# Fitting a nanobody to a DUF721 protein

A surface that mixes greasy and charged side chains asks two things of a binder: cover the hydrocarbon, and give nearby polar groups partners to replace the water they lose. The helical site considered here, on a DUF721 domain-containing protein from Flavobacteriales, sets methionine, isoleucine and leucine alongside glutamate, lysine and threonine.

The target sequence: MSKRNSNQTTLKEAIDRLLQAYKLKGKMQELDIVSSWEQIMGRTIAKRTKDLYIKDKVLVVKLDSSVLREELQMGKSKIIELINQHAGEEVVNEIILK

The starting nanobody: QVQLQESGGGLVQAGGSLRLSCAASGRTSLIKATGWFRQAPGKEREFVAAVLLISGSTYYADSVKGRFTISRDNAKNTVFLQMNSLKPEDTAVYYCAGSNDNPLSSDASDYDYWGKGTQVTVSS

Computed backbone of the complex, before any changes:
């Protein structure tokens, strides 16, 4: 028996599209931060970064320099600030340096 | 772009103190590190001190460690070099330099913006 109430189907579809767009916006912001890493942090840090990704608002940065890792440990709060200013909202609230 | 202007240089007796200022204007958000270099007549420019934006870490040349202090006033976009216990060998033109990178280096080639310099003369 086919559904005749298109209003209920249309509302569910609209809600699903809104949720999907919200999730897509968040993923696009994460990708933008990763692709902008050199602009945000400078050439020296970007050159020494071997892996970079965001999961659940945690930025994971793998570095090939222990000196650089120690320096960035002291500046985690500033890094978070720079990233979120770039994005215009809170995308990252924690950093793991490896 | 970015303009850097040094001030506070002058003539001082050995053992005395001076405080240099480096005021930044223009696109100051481009500056990730600020340093001081100096050059005596007939010598190569040498590193004095630097402060990094992200970590807040400060670095000093061995020849000035313990006598000079670099500090930053974010509200005024100004970096200071407090020079105590001055010696005649500190006589030089002092240059403020800014980098749009976060260098872990005392190499002048890592700095993108330069002031015109201020003369410091320490008499014996």
């Amino acid at each position: 028996m086919s559904k005749r109430n298109s209003n209920q189907t249309t509302l569910k579809e609209a809600i699903d599209r809104l949720l999907q767009a919200y999730k897509l916006k968040g993923k696009m912001q994460e990708l933008d931060i990763v692709s902008s890493w050199e602009q945000i942090m400078g050439r020296t840090i970007a050159k020494r970064t071997k892996d970079l990704y965001i999961k659940d608002k945690v930025l994971v940065v793998k570095l090939d320099s222990s000196v650089l890792r120690e320096e960035l440990q002291m500046g985690k709060s500033k890094i978070i600030e720079l990233i979120n200013q770039h994005a215009g909202e809170e995308v990252v609230n924690e950093i793991i340096l490896k | 772009q970015v303009q850097l202007q040094e001030s506070g240089g002058g003539l001082v007796q050995a053992g005395g103190s001076l405080r240099l200022s480096c005021a930044a204007s223009g696109r100051t958000s481009l500056i990730k590190a600020t340093g001081w270099f100096r050059q005596a007549p007939g010598k190569e420019r040498e590193f004095v001190a630097a402060v990094l934006l992200i970590s807040g870490s400060t670095y000093y040349a061995d020849s000035v460690k313990g006598r000079f202090t670099i500090s930053r006033d974010n509200a005024k976009n100004t970096v200071f070099l407090q020079m105590n216990s001055l010696k005649p060998e500190d006589t030089a033109v002092y240059y403020c330099a800014g980098s749009n990178d976060n260098p872990l280096s005392s190499d002048a080639s890592d700095y993108d913006y330069w002031g015109k310099g201020t003369q410091v003369t320490v008499s014996s």

Residues are numbered sequentially along each chain, with no antibody numbering scheme. Every structure and change in binding below is computed, not measured.

At the start, the nanobody's CDR2 loop sets Ile54 against the target's Met41, Gly75, Ile79 and Leu82, and Leu53 against target Lys78. Binder Ser55 and Ser57 hydrogen-bond to target Glu71. In CDR3, Asp101 lies along target Gly42, Arg43 and Thr44, bonding to the backbone there and to the threonine side chain, while binder Asn102 rests on target Ile45. Each design mutates the template, meaning the best design so far, and is compared with it.

Design 1. Asn102Ser + Pro103Glu leaves computed binding about the same. In CDR3, serine takes over asparagine's contact with target Ile45, and glutamate hydrogen-bonds to target Thr44, where proline had no lasting partner. Binder Leu52 settles against target Glu71, while binder Leu53 leaves target Lys78. These gains and losses may cancel, and the template is unchanged.

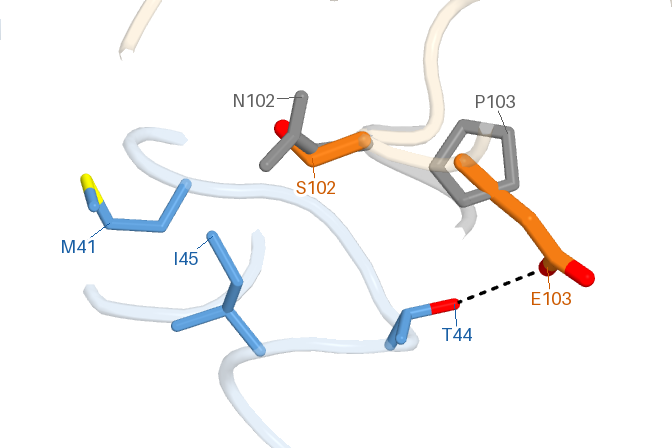
Asn102Ser + Pro103Glu, with old side chains in gray, new ones in orange, and target Met41, Thr44 and Ile45 in blue. Each close-up shows one of several predicted models, with close polar atoms joined by dashes; only those that persist from model to model count as bonds in the text.

Design 2. Leu52Lys + Leu53Tyr + Ile54Met + Tyr59Phe brings a predicted loss. In the template's CDR2, Leu52 and Tyr59 graze target Glu71, Leu53 leans on target Lys78, and Ile54 covers the hydrophobic patch. The variant cannot be placed reliably, so its contacts are unknown. Flexible methionine may fit the patch less well than branched isoleucine, but any of the four mutations could be responsible, and none is kept.

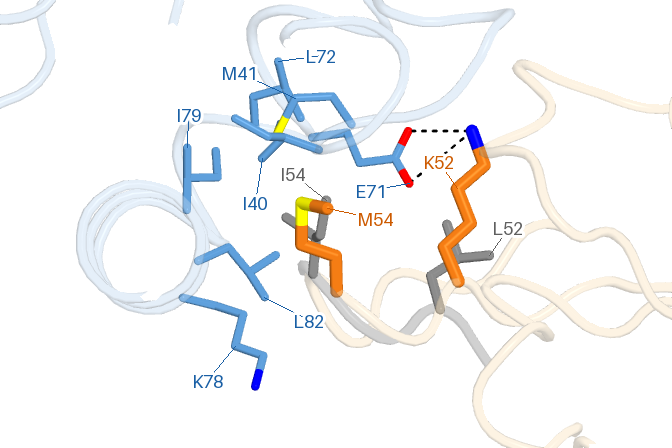
Ile54Met and Leu52Lys, with target residues including Met41, Glu71, Ile79 and Leu82.

Design 3. With Ser29Asn + Asn102Ile, computed binding goes up. Binder position 29, in CDR1, has no consistent contact before or after. Position 102 still meets target Ile45, now with hydrocarbon in place of a polar amide, and binder Ser55 gains contact with target Met74. Pairing two isoleucines avoids the cost of stripping water from an amide, a plausible explanation, although neither mutation is tested alone. This design becomes the template.

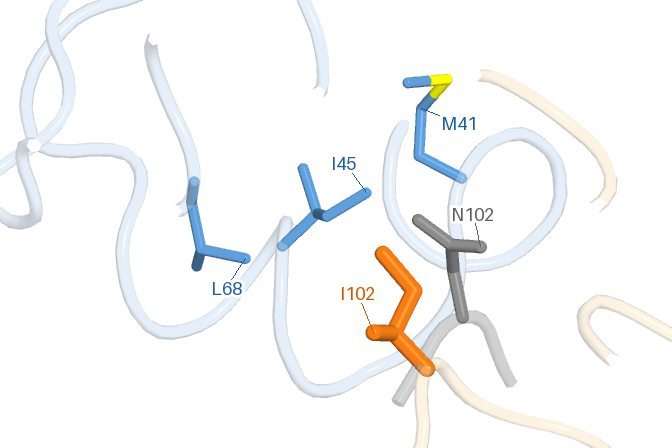
Asn102Ile, with target Met41, Ile45 and Leu68.

Design 4. Leu52Asn makes the nanobody far less likely to bind, by the model. This CDR2 leucine only brushes target Glu71, yet with asparagine no trustworthy arrangement of the complex emerges. So faint a contact does not explain the loss; perhaps leucine helps shape the loop. The template keeps it.

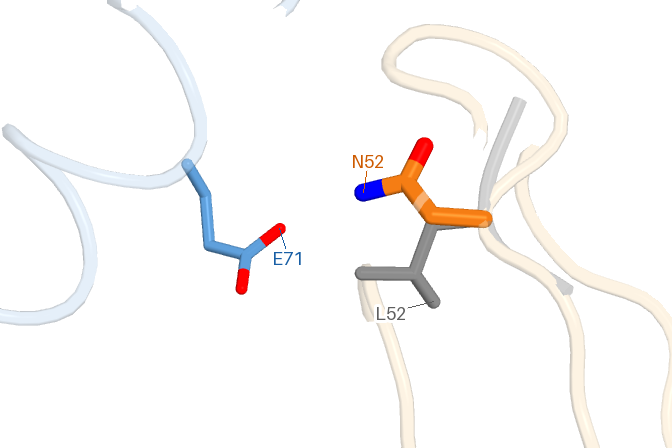
Leu52Asn laid onto the template's pose, beside target Glu71.

Design 5. Asn100Asp gives a predicted gain. The CDR3 asparagine has no regular contact with the target, and aspartate just reaches target Gly42. The two side chains are nearly the same shape, so the new negative charge may be what matters, perhaps through longer-range attraction to target Arg43. The contacts alone do not establish this. Asp100 joins the template.

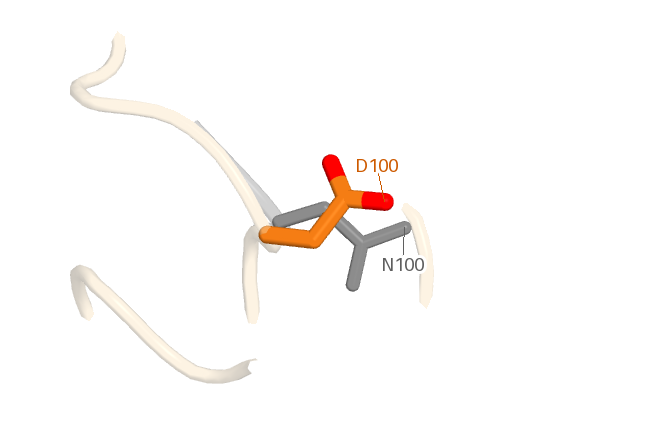
Asn100Asp, with no target residue close enough to be drawn.

Design 6. Leu52Asn, now on the template carrying Asp100, sends computed binding sharply down. Leucine again lies at the fringe of target Glu71, and the asparagine variant again has no dependable placement. The added charge in CDR3 does not make this CDR2 mutation tolerable, and it is dropped.

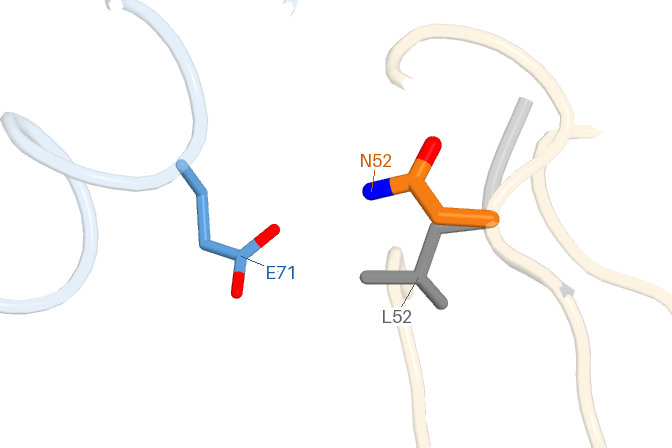
Leu52Asn overlaid on the template's pose, with target Glu71.

Design 7. Ile31Val + Leu52Asn produces a large predicted loss. Binder Ile31, in CDR1, has no settled target contact, and Leu52 only skims target Glu71. The model cannot position the variant with confidence. Since Leu52Asn does similar harm alone, this says little about valine, and the template stands.

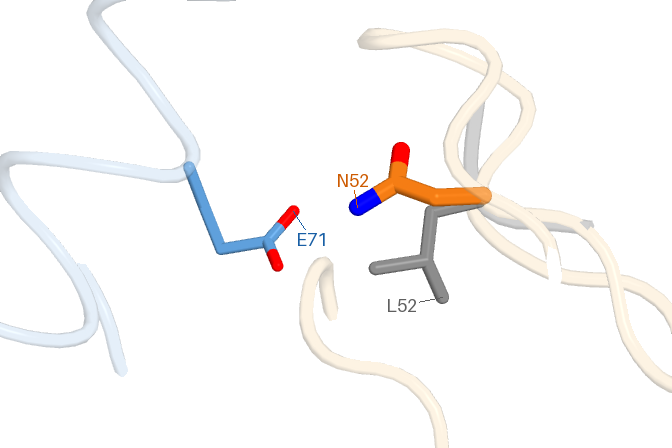
Leu52Asn superimposed on the template's pose, near target Glu71.

Design 8. Ser57Asp + Leu104Phe lowers computed binding steeply. In the template, Ser57 hydrogen-bonds to target Glu71, and Leu104 in CDR3 lightly touches target Thr44. The variant's geometry is uncertain, but aspartate would replace a hydrogen-bond donor with a negative charge facing another negative charge. Repulsion is a reasonable suspect, though the bulkier phenylalanine may contribute. Neither is carried forward.

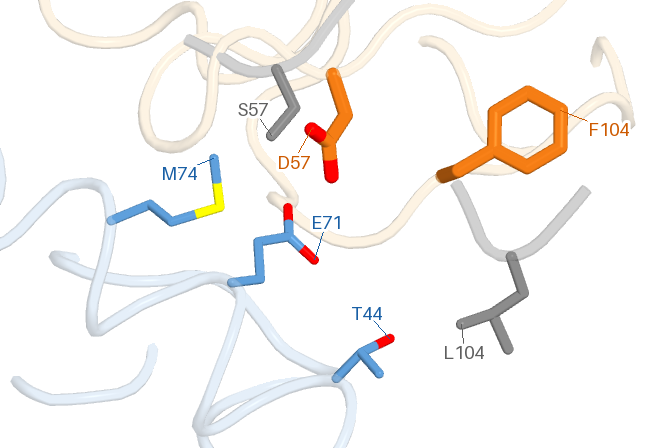
Ser57Asp + Leu104Phe, with target Thr44, Glu71 and Met74.

Design 9. Asp100Asn + Pro103Asp + Ser106Val + Asp107Gly is much less likely to bind, by the model. Within CDR3, position 100 still grazes target Gly42, Asp103 gains contact with target Thr44, and positions 106 and 107 stay uninvolved. Binder Leu53 leaves target Lys78, while binder Lys32 bonds to the backbone of target Ile40. Binder Ile54 and Ile102 regain contact with target Leu82 and Ile45, respectively. These contacts do not account for the loss, though undoing the favorable Asn100Asp may be part of it. The template is retained.

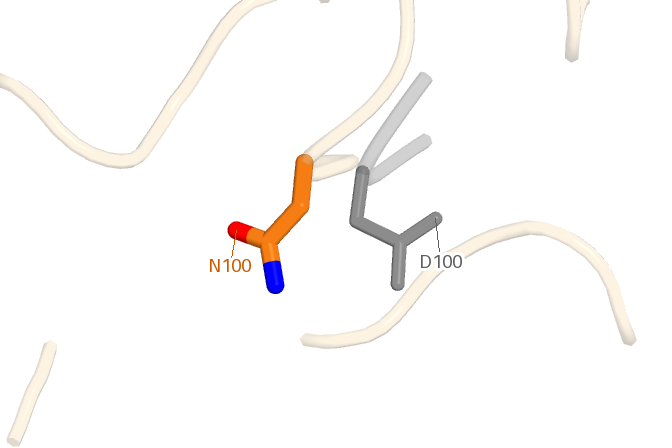
Asp100Asn, with no target residue within drawing distance.

Design 10. Pro103Asp alone causes a large predicted loss. The proline makes no persistent target contact, and the variant has no reliable docking position. Proline's ring may help hold CDR3 in shape, but it cannot be indispensable, since glutamate is tolerated here in design 1. The cause remains open, and proline stays in the template.

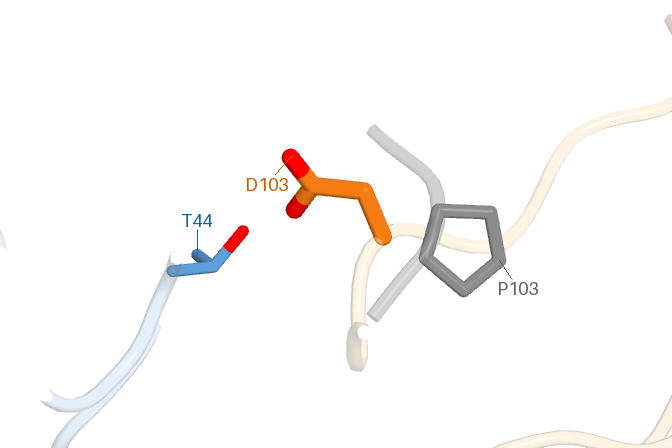
Pro103Asp, with target Thr44.

Design 11. With Lys32Trp + Tyr59Asn, computed binding falls a long way. In CDR1, Lys32 rests on target Met41; tryptophan keeps that contact, bonds to the methionine's backbone and reaches target Ile45 and Leu72. Binder Asn59 loses the hydrogen bond that tyrosine makes to target Glu71 in this template. The whole nanobody shifts, bringing its Arg27 and Asn29 onto the target, but pulling its Leu53 off target Lys78 and its Ile54 off target Met41 and Ile79. The new CDR1 contacts seem to come at the expense of a more valuable CDR2 fit, and both mutations are discarded.

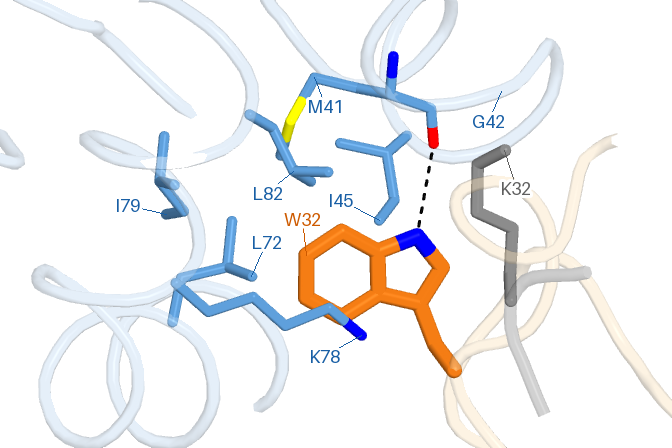
Lys32Trp, with target residues including Met41, Ile45 and Leu72.

Design 12. Lys32Glu + Ser57Ala + Asp100Val + Ile102Asp leads to a heavy predicted loss. The original side chains meet target Met41, Glu71, Gly42 (faintly) and Thr44, respectively, and their replacements cannot be located with any certainty. Alanine lacks serine's hydroxyl, valine removes a charge that helped earlier, and the new acids replace side chains with more hydrocarbon to offer. Any of these could matter, and the template is left as it is.

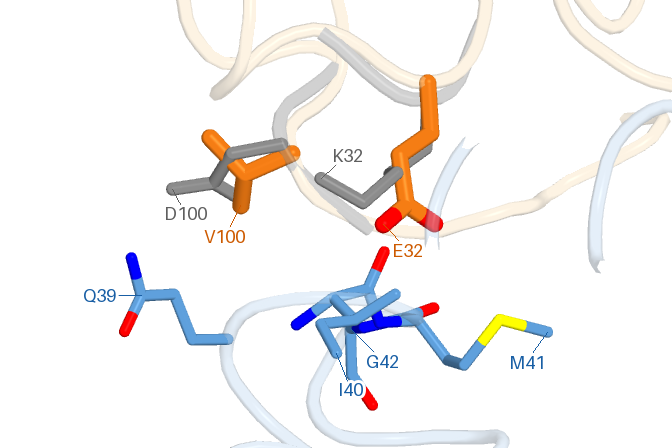
Lys32Glu and Asp100Val laid onto the template's pose, with target Gln39, Ile40, Met41 and Gly42.

Design 13. Asp107Ser makes no appreciable difference to computed binding. Neither side chain holds a target contact from this part of CDR3. Set beside design 5, this suggests that the location of a negative charge matters more than the loop's total charge. The template keeps Asp107.

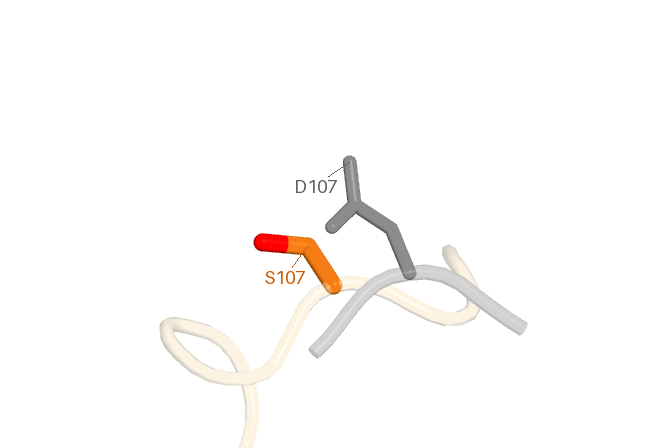
Asp107Ser, with no target residue near enough to show.

Design 14. Ala108Gly takes computed binding down. Neither residue engages the target, although binder Ile102 trades its contact with target Thr44 for one with Ile45. Glycine allows more backbone freedom and may loosen CDR3 in this sequence, but the contacts give no clear cause. The mutation is not adopted.

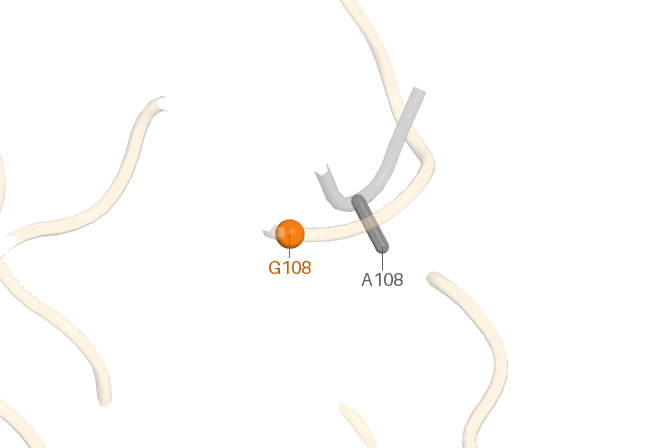
Ala108Gly, with no target residue close enough to appear.

Design 15. Ser55Asp + Ser57Gly results in a large predicted loss. Both CDR2 serines hydrogen-bond to target Glu71, and Ser55 also lies against target Met74. The model finds no convincing complex for the variant. Removing both hydroxyls while placing an acid beside the glutamate is a likely cause, echoing design 8, and the template keeps its serines.

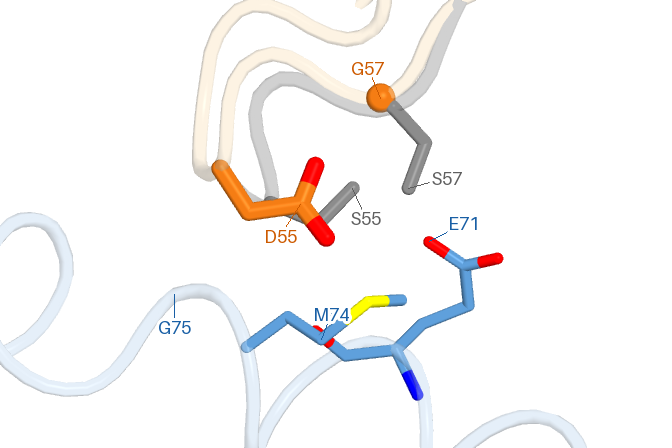
Ser55Asp + Ser57Gly overlaid on the template's pose, with target Glu71, Met74 and Gly75.

Design 16. Leu52Asn + Ser99Lys + Pro103Asp + Ala108Gly is more likely to bind, by the model. Binder Asn52 brushes target Glu71 as leucine did, Asp103 newly grazes target Thr44, and CDR3 positions 99 and 108 remain without firm contacts. Elsewhere, binder Lys32 bonds to the backbone of target Ile40, binder Ile54 gains target Leu82, and framework Asn74 meets target Lys78. Binder Leu53, Ile54 and Ser55 let go of target Lys78, Met41 and Met74, respectively. Three of these mutations are harmful alone, and Ser99Lys is never tested by itself, so the gain belongs to the combination, perhaps through a subtle reseating of the loops. All four are kept.

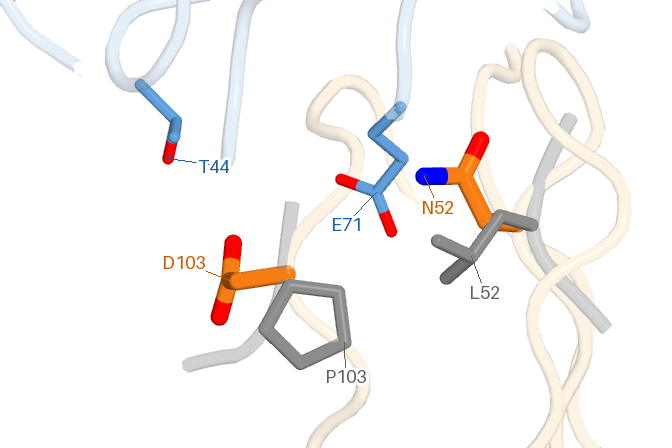
Leu52Asn and Pro103Asp, with target Thr44 and Glu71.

Design 16 is the best overall, carrying Ser29Asn + Leu52Asn + Ser99Lys + Asn100Asp + Asn102Ile + Pro103Asp + Ala108Gly. Its predicted binding is far better than the starting nanobody's, with moderate confidence in the modelled interface.

Its sequence: QVQLQESGGGLVQAGGSLRLSCAASGRTNLIKATGWFRQAPGKEREFVAAVNLISGSTYYADSVKGRFTISRDNAKNTVFLQMNSLKPEDTAVYYCAGKDDIDLSSDGSDYDYWGKGTQVTVSS

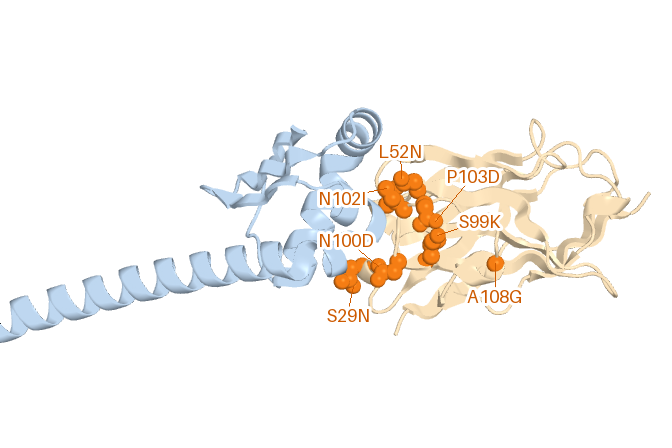
The whole final complex, with the target in pale blue, the binder in pale orange, and side chains that differ from the start as orange spheres.

The predictions favor a binder that combines hydrophobic contacts with well-placed hydrogen bonds. In CDR2, that means a branched hydrophobic residue, Ile54, against target Gly75, Lys78, Ile79 and Leu82, with small hydroxyl side chains at binder positions 55 and 57 facing target Glu71. In CDR3, it means a hydrogen-bond acceptor, Asp101, at target Arg43 and Thr44, and a nonpolar Ile102 against target Thr44 and Ile45. Asp101 is never varied, so its role rests on the modelled structure, whereas the benefit of neighboring Asp100 is isolated by a single mutation. Binder Lys32 adds a long side chain at target Ile40 and Met41, and framework Asn74 touches target Lys78.

The predictions disfavor designs that put acids at binder positions 55 or 57, or that bring a bulky residue to position 32 while disturbing CDR2, though that evidence comes from combined mutations. They also disfavor Leu52Asn, Pro103Asp and Ala108Gly individually, and support them only as a set with Ser99Lys.